# Reading the interface between a minibinder and a DUF1697 protein

The target is a DUF1697 domain-containing protein from Alphaproteobacteria: MTIYVALLRGVNVGGTNRLPMKNWRESLETQGFAKVRTYIQSGNAVFESDKAAESLPDLITADIGARFGFTPVCHVLSLDQVRAARQACTFVPEGEGAHKQVHLMFLKGGIKAYDPDGLAALATQGEQFHMGKGVFYLYTPQGFGKSVVAEKLPRFLKAEMTARNLRTVDSLIELALG

The starting design is a helical minibinder of 76 residues: MSKRRRFLQRLIRYLKRNSRSFRRRLRRRRRRRRRRRGMSDEDVEIEALLELIDEDDSLAIEMMEFMRMEEKEEEQ

Backbone model:
Amino acid sequence: MTIYVALLRGVNVGGTNRLPMKNWRESLETQGFAKVRTYIQSGNAVFESDKAAESLPDLITADIGARFGFTPVCHVLSLDQVRAARQACTFVPEGEGAHKQVHLMFLKGGIKAYDPDGLAALATQGEQFHMGKGVFYLYTPQGFGKSVVAEKLPRFLKAEMTARNLRTVDSLIELALG
Amino acid sequence: MSKRRRFLQRLIRYLKRNSRSFRRRLRRRRRRRRRRRGMSDEDVEIEALLELIDEDDSLAIEMMEFMRMEEKEEEQ
């Protein structure tokens, strides 16, 4: 049994791709995943399985398709991978709410293109970033929503990615540990 | 004025069209911000959006996905 974290891209945003977290949790339990817990509306789940990580995204996505009518991209990481990604984060936000200023962009598959110099040229509000192992780290000290780097990231990093702020990542690790 | 301001206005229209929950959350945030001298209704609305994006990973993801959709349209 391995502890996994599943991250869905683009659920419960806007008026499309609605996925009630209770219903998703129940669907994962019906599939046979153990100790299923969900966290907030952005499509986060923690569970245990003896299946290999590589098989899990398609299994989860296919079941969502059958039950809810859409197929979100699903990232699956072991708890060890999430903890390693968190530990490699060099940004140390200070103050209450500052954890919203650091985002981990979890990458699925390969990077098709990456232009860090072009992206750095947009960093007019103190933004910092670096590429880690399967995770891109973005620090937005003036806020994620105000950042042109955050806004234009998909033009300069061509990869399948989904974003979570540092508080969400820390909460998922805590939830998975028990 | 800027391309970023117009991008955020398009994002707001997209989110409003597609989510009653977003419209309600945005309206609530607009009321709390109290319009200040010199701010347009659009400026108040943009600031409310930015606060919601900073608080909600789902909206941060939506902003990035909206940018991808616009980029694909430009490439066609």

The site includes a largely helical stretch of the target from Phe144 to Arg155, a strand from Met161 to Asn165, and a loop from Arg9 to Gly15. Binder helix 4 spans these features, placing Ala60, Met63 and Met64 against target Phe144. Helices 1 and 3 meet the target around Gly145 and Lys146.

All structures and binding outcomes here are model predictions, not measurements. Each mutant is built from and compared with the reference, the best design up to that point.

## Mutant 1

Problem: What follows from combining R4A and L15Y in binder helix 1 with L59A and E74K in helix 4?

Solution: The mutant ranks worse and is dropped. Binder Arg4 had hydrogen bonds to the backbone of target Gly145 and Lys146 and a salt bridge to Glu151, which alanine's side chain cannot supply. The other positions had little or no contact. Losing Arg4 is a plausible cause, but the swaps came together and the model cannot place the mutant reliably.

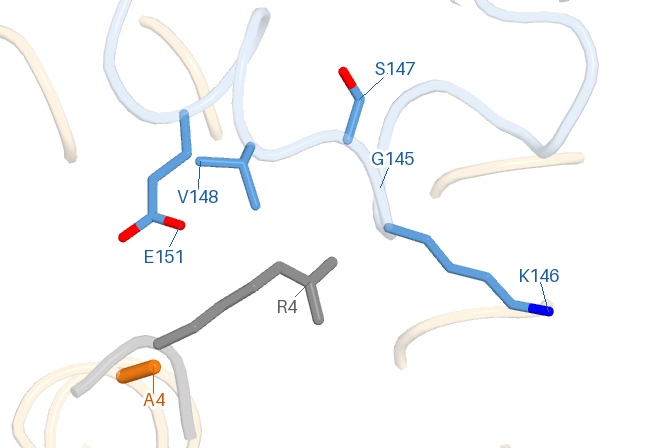
R4A beside target Gly145, Lys146 and Glu151, with the old side chain gray, the new one orange and target residues blue. Each close-up shows one of several predicted models, with close polar atoms joined by dashes; the text follows the consensus of the predictions, so the two can differ.

## Mutant 2

Problem: How does the design fare with D57Y, an aromatic swap in helix 4?

Solution: It is far less likely to bind, by the model, so Asp57 stays. This binder aspartate hydrogen-bonds to target Asn165, including its backbone, and to Thr168. Tyrosine probably cannot fit that close polar arrangement, although no dependable binding geometry emerges to confirm it.

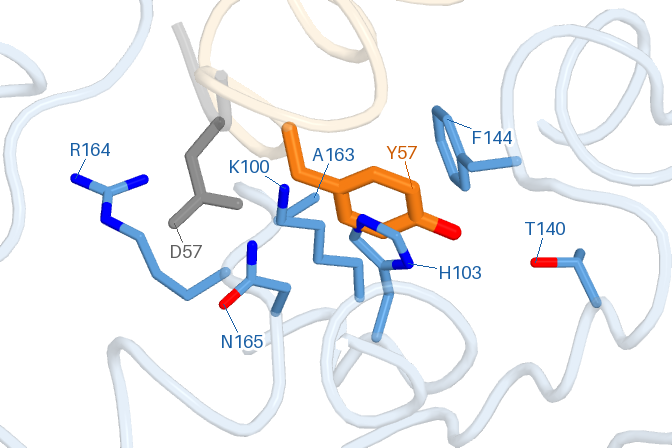
D57Y laid onto the earlier design's pose, near target His103, Arg164 and Asn165.

## Mutant 3

Problem: What does R4H do in helix 1?

Solution: It is expected to enhance affinity greatly and becomes the reference. Histidine keeps arginine's hydrogen bonds to the backbone of target Gly145 and Lys146, trades the Glu151 salt bridge for a hydrogen bond, and adds packing against Val148 and Glu151. A compact polar ring seems to suit this spot, even though binder Asp54 loses its hydrogen bonds to the target backbone.

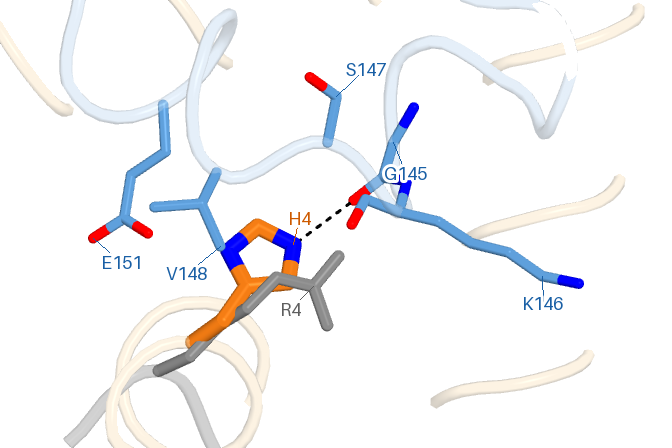
R4H among target Gly145, Lys146, Val148 and Glu151.

## Mutant 4

Problem: M67R puts a positive charge on helix 4. What is the result?

Solution: The ranking hardly moves, and Met67 is retained. Methionine lies against target Glu151, Lys152 and Pro154. Arginine forms a salt bridge with Glu151 but sits near the positive Lys152 and Arg155, while binder Glu71 loses its bridge to target Lys158. The gains and costs may cancel.

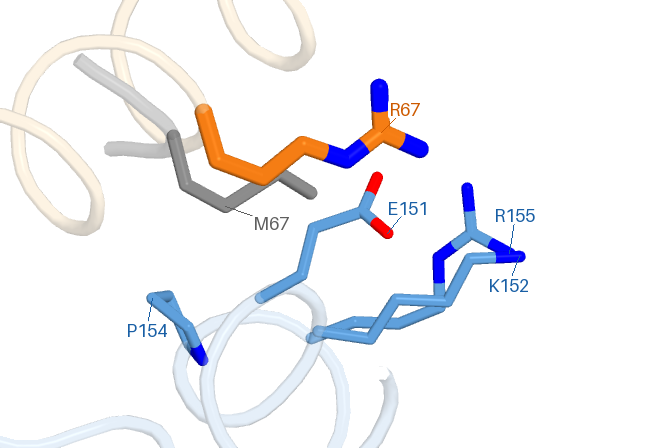
M67R with target Glu151, Lys152, Pro154 and Arg155.

## Mutant 5

Problem: How does Y14Q, in helix 1, affect the complex?

Solution: The swap is predicted to destabilize it and is discarded. Neither side chain has a consistent target contact, but binder Asn18 loses its main-chain hydrogen bond with target Gly15. Tyrosine may help indirectly by positioning this end of the helix.

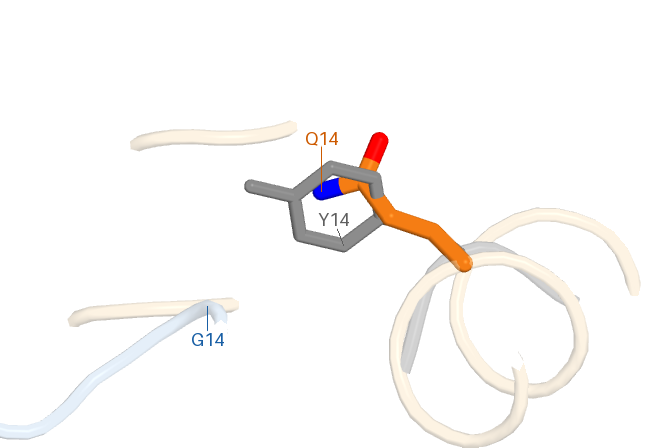
Y14Q shown with target Gly14.

## Mutant 6

Problem: I61E exchanges a hydrophobic residue of helix 4 for an acid. How does it rank?

Solution: It ranks better and takes over as the reference. Isoleucine simply rested against target Ala163. Glutamate forms a salt bridge with Arg164, contacts Arg9, and hydrogen-bonds to Thr162 and the backbone of Gly10 and Ala163. These polar target groups probably repay the cost of drawing a carboxylate out of water.

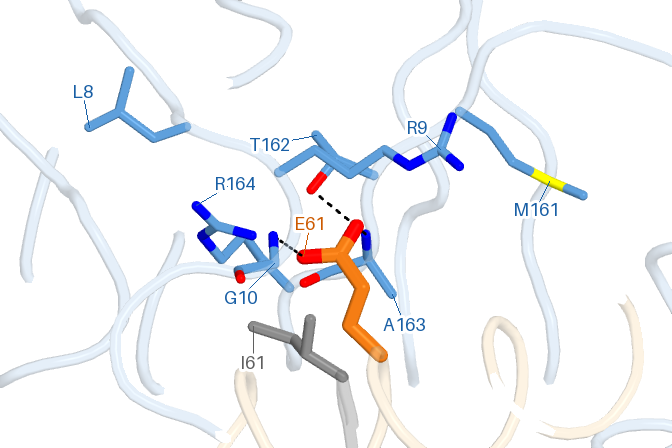
I61E near target Arg9, Gly10, Thr162, Ala163 and Arg164.

## Mutant 7

Problem: What happens when S58A removes a hydroxyl from helix 4?

Solution: Predicted affinity is about the same, so the reference stands. Alanine keeps the contact with target Ser42 but gives up Val13 and a hydrogen bond to the Val11 backbone. Either that bond is worth little, or new packing by binder Asp57 and Met64 compensates.

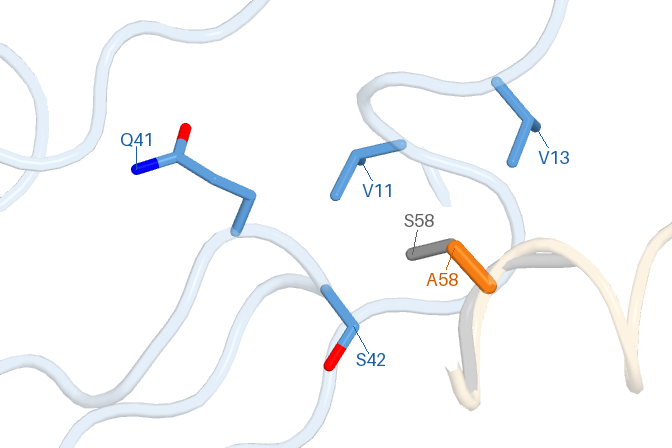
S58A beside target Val11, Val13 and Ser42.

## Mutant 8

Problem: L59V shortens a side chain in helix 4. What changes?

Solution: The mutant ranks about level with the reference and is not adopted. Leucine and valine both only graze target Val13, so there was apparently little to lose.

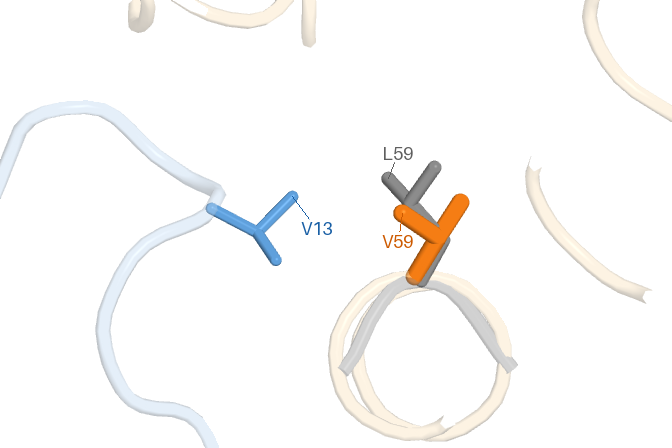
L59V next to target Val13.

## Mutant 9

Problem: How does a different ring, through H4Y, perform in helix 1?

Solution: A large drop in affinity is expected, and His4 remains. Tyrosine still lies against target Lys146, Val148 and Glu151 and bonds to the Gly145 backbone. It gains a hydrogen bond to the Ser147 backbone but loses those to Glu151 and the Lys146 backbone. Ring packing alone therefore seems insufficient; histidine's size and hydrogen-bond geometry probably matter too.

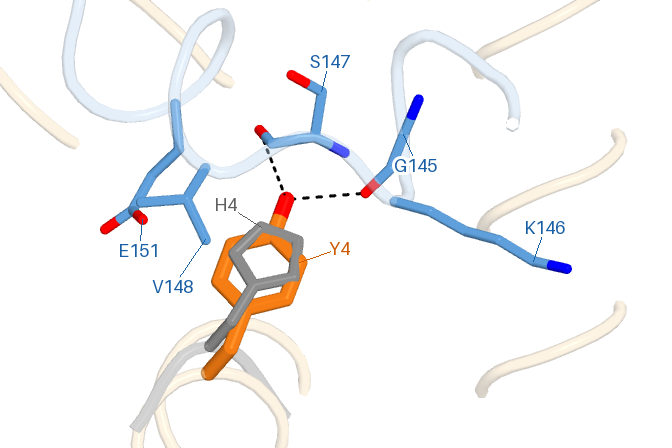
H4Y with target Gly145, Lys146, Ser147 and Glu151.

## Mutant 10

Problem: What is the effect of L50F in helix 3?

Solution: The model finds binding about as likely as before, and Leu50 is kept. Both side chains cover target Gly145 and Lys146, and the larger one finds no additional partner.

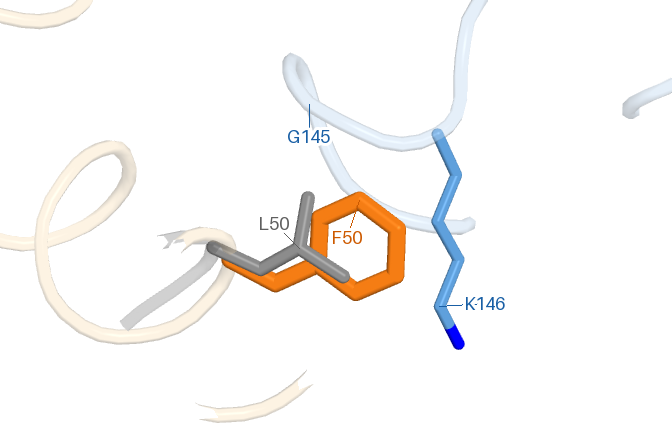
L50F against target Gly145 and Lys146.

## Mutant 11

Problem: D57P places proline early in helix 4. How does the complex respond?

Solution: It is predicted to be less stable, so the swap is set aside. Proline only brushes target Asn165 and Thr168, where aspartate made hydrogen bonds. Binder Glu61 also loses its bonds to target Gly10 and Thr162, suggesting that the disturbance spreads along the helix.

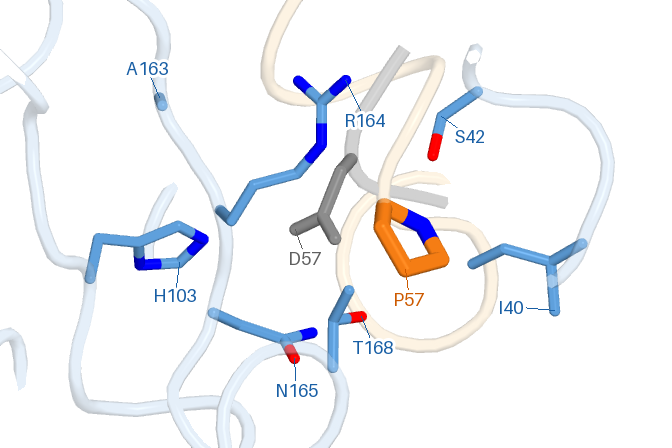
D57P near target Arg164, Asn165 and Thr168.

## Mutant 12

Problem: With binder Glu61 in place, what does H4R do in helix 1?

Solution: This mutant ranks far worse, and the reference holds. Arginine recovers the salt bridge to target Glu151 but loses histidine's packing against Val148 and Glu151. Binder Asp54 regains its bonds to the backbone of target Phe144 and Gly145, as it did with H4Y, yet in neither case does that rescue the design.

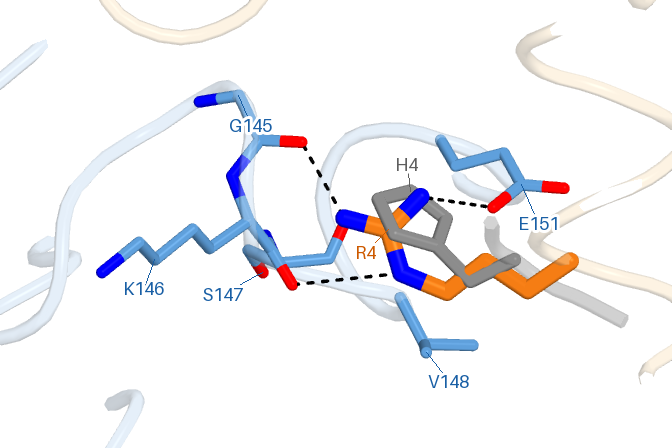
H4R beside target Lys146, Val148 and Glu151.

## Mutant 13

Problem: What comes of making D54A in helix 3 together with S58A, L59F and M64L in helix 4?

Solution: The combination is predicted to stabilize the complex, and all four swaps enter the reference. Binder Phe59 sits against target Val13, which leucine hardly reached, and binder Ser19 gains packing and a backbone hydrogen bond there. Leu64 preserves methionine's contacts with target Phe144 and Pro154. Position 54 remains marginal, while Ala58 keeps only target Ser42. Closer engagement of Val13 may explain the gain, but no single swap can be credited, and S58A alone was neutral.

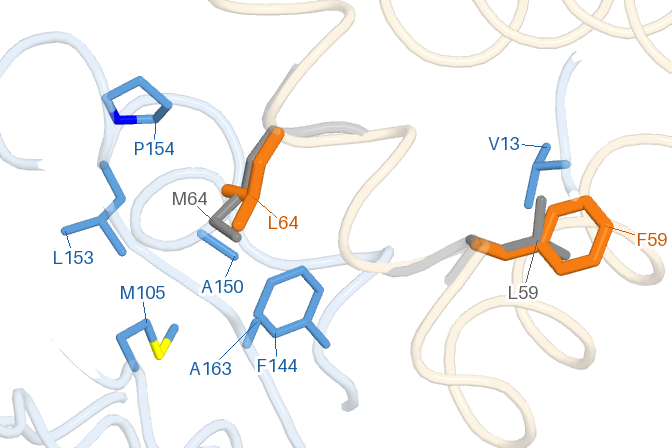
M64L and L59F with target Val13, Phe144 and Pro154.

## Mutant 14

Problem: How does N18Y, at the end of helix 1, compare?

Solution: Expected affinity is essentially unchanged, and Asn18 stays. The hydrogen bond to target Gly15 runs from backbone to backbone and survives the swap, which likely explains the tolerance.

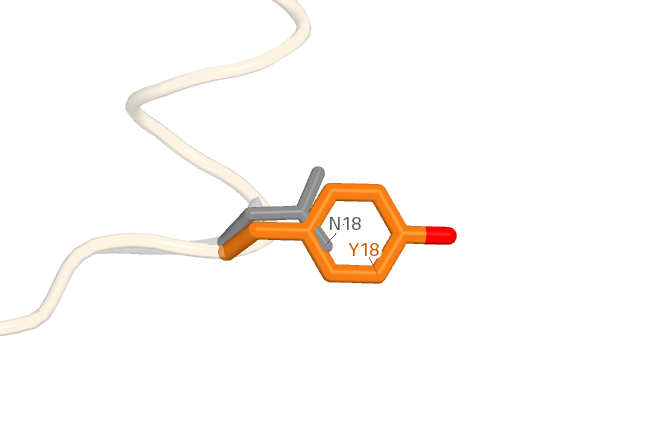
N18Y, with no target residue close enough to be drawn.

## Mutant 15

Problem: How does H4R in helix 1 fare on the reference from mutant 13?

Solution: It is expected to reduce affinity sharply and is rejected. Arginine holds only target Lys146, losing histidine's contacts with Gly145, Val148 and Glu151, and this time forms no salt bridge. The modelled preference for histidine thus persists across different backgrounds.

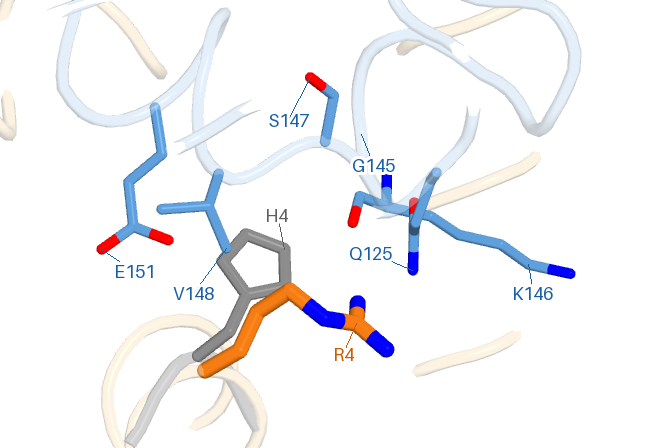
H4R among target Gly145, Lys146, Val148 and Glu151.

## Mutant 16

Problem: E65D shortens an acidic side chain in helix 4. What follows?

Solution: The two designs rank about equally, leaving Glu65 in place. Either acid forms the salt bridge with target Arg9, so the exact reach seems unimportant, perhaps because arginine is long and flexible.

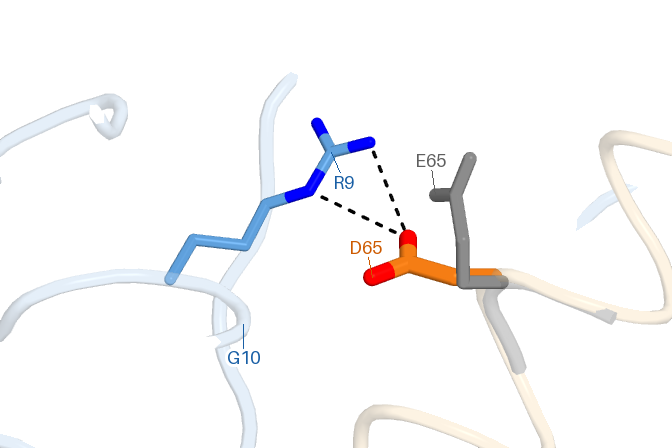
E65D near target Arg9 and Gly10.

## Mutant 17

Problem: What happens when D57I puts a branched hydrophobic residue in helix 4?

Solution: By the model, binding becomes far less likely, and Asp57 is retained. The mutant's placement on the target is uncertain. Like tyrosine and proline, isoleucine lacks the short carboxylate that bonds to target Asn165 and Thr168, the probable common reason these swaps rank lower.

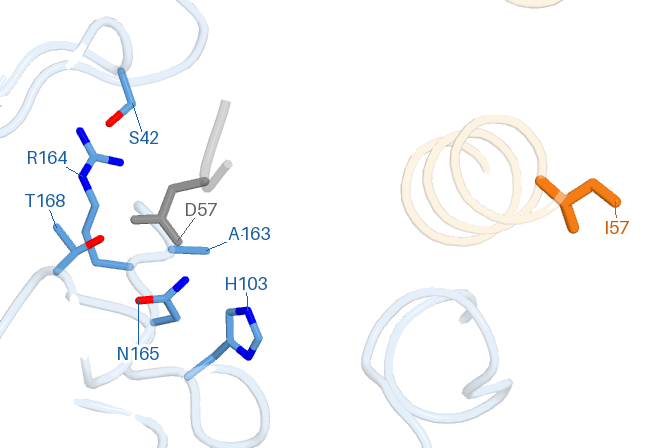
D57I laid onto the earlier design's pose, near target Arg164, Asn165 and Thr168.

## Mutant 18

Problem: How does S19W, in the loop after helix 1, rank?

Solution: It ranks worse and is not carried forward. Tryptophan lies against target Val13 and Gly14 but forfeits serine's hydrogen bond to the Val13 backbone. Binder Phe59 and Ala58 also lose contact with target Val13 and Ser42, respectively, so the bulky ring may be displacing its neighbours.

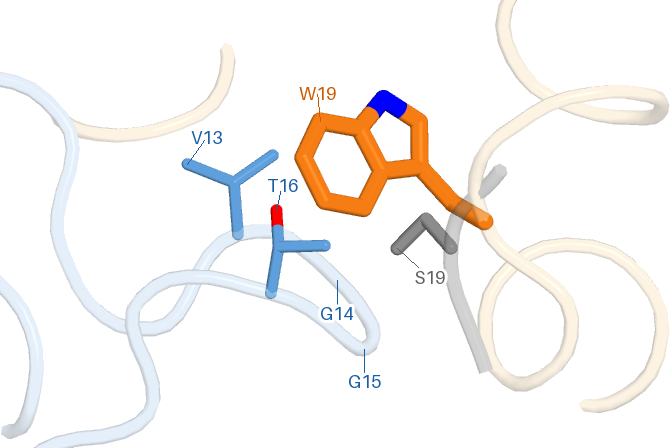
S19W beside target Val13, Gly14 and Gly15.

## The best design

Mutant 13 is the best overall. It carries R4H, D54A, S58A, L59F, I61E and M64L, ranks far better than the start, and has a confidently predicted interface.

Its sequence is: MSKHRRFLQRLIRYLKRNSRSFRRRLRRRRRRRRRRRGMSDEDVEIEALLELIAEDDAFAEEMLEFMRMEEKEEEQ

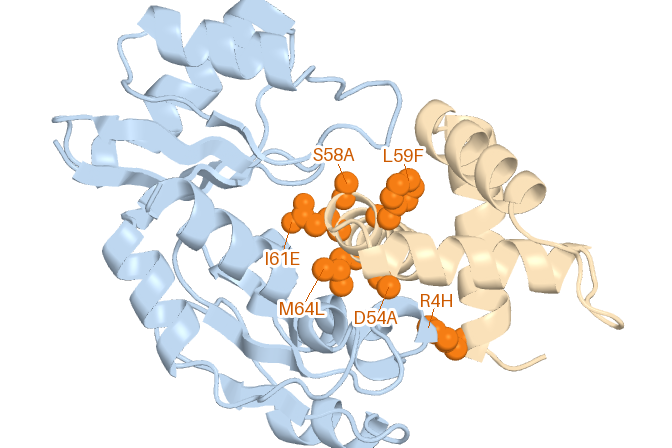
The whole final complex, with the target pale blue, the binder pale orange and side chains that differ from the start as orange spheres.

## What this target wants from a binder

The predictions favor well-fitted polar side chains at binder positions 4, 57 and 61. His4 combines packing against target Val148 with hydrogen bonds to Glu151 and the backbone of Gly145 and Lys146. Asp57 supplies a short acid for target Asn165 and Thr168. Glu61 pairs with target Arg164 and bonds to the Ala163 backbone.

Around them, the favored design covers target Phe144 with nonpolar Ile53, Ala60, Met63 and Leu64, and meets target Val13 with Phe59 and a small Ser19. The separate worth of those nonpolar residues is not established. There is latitude at binder position 65, where either acid reaches target Arg9, at 50, which accepts leucine or phenylalanine, and at 18, which acts through its backbone.

The predictions argue against arginine or tyrosine at binder position 4, giving up the acid at 57, and tryptophan at 19. They also favor keeping Tyr14 over glutamine, despite its lack of direct contact. An added salt bridge to target Glu151 brings no predicted benefit from either position 4 or 67, so each new interaction is best weighed against the packing it replaces and the charges nearby.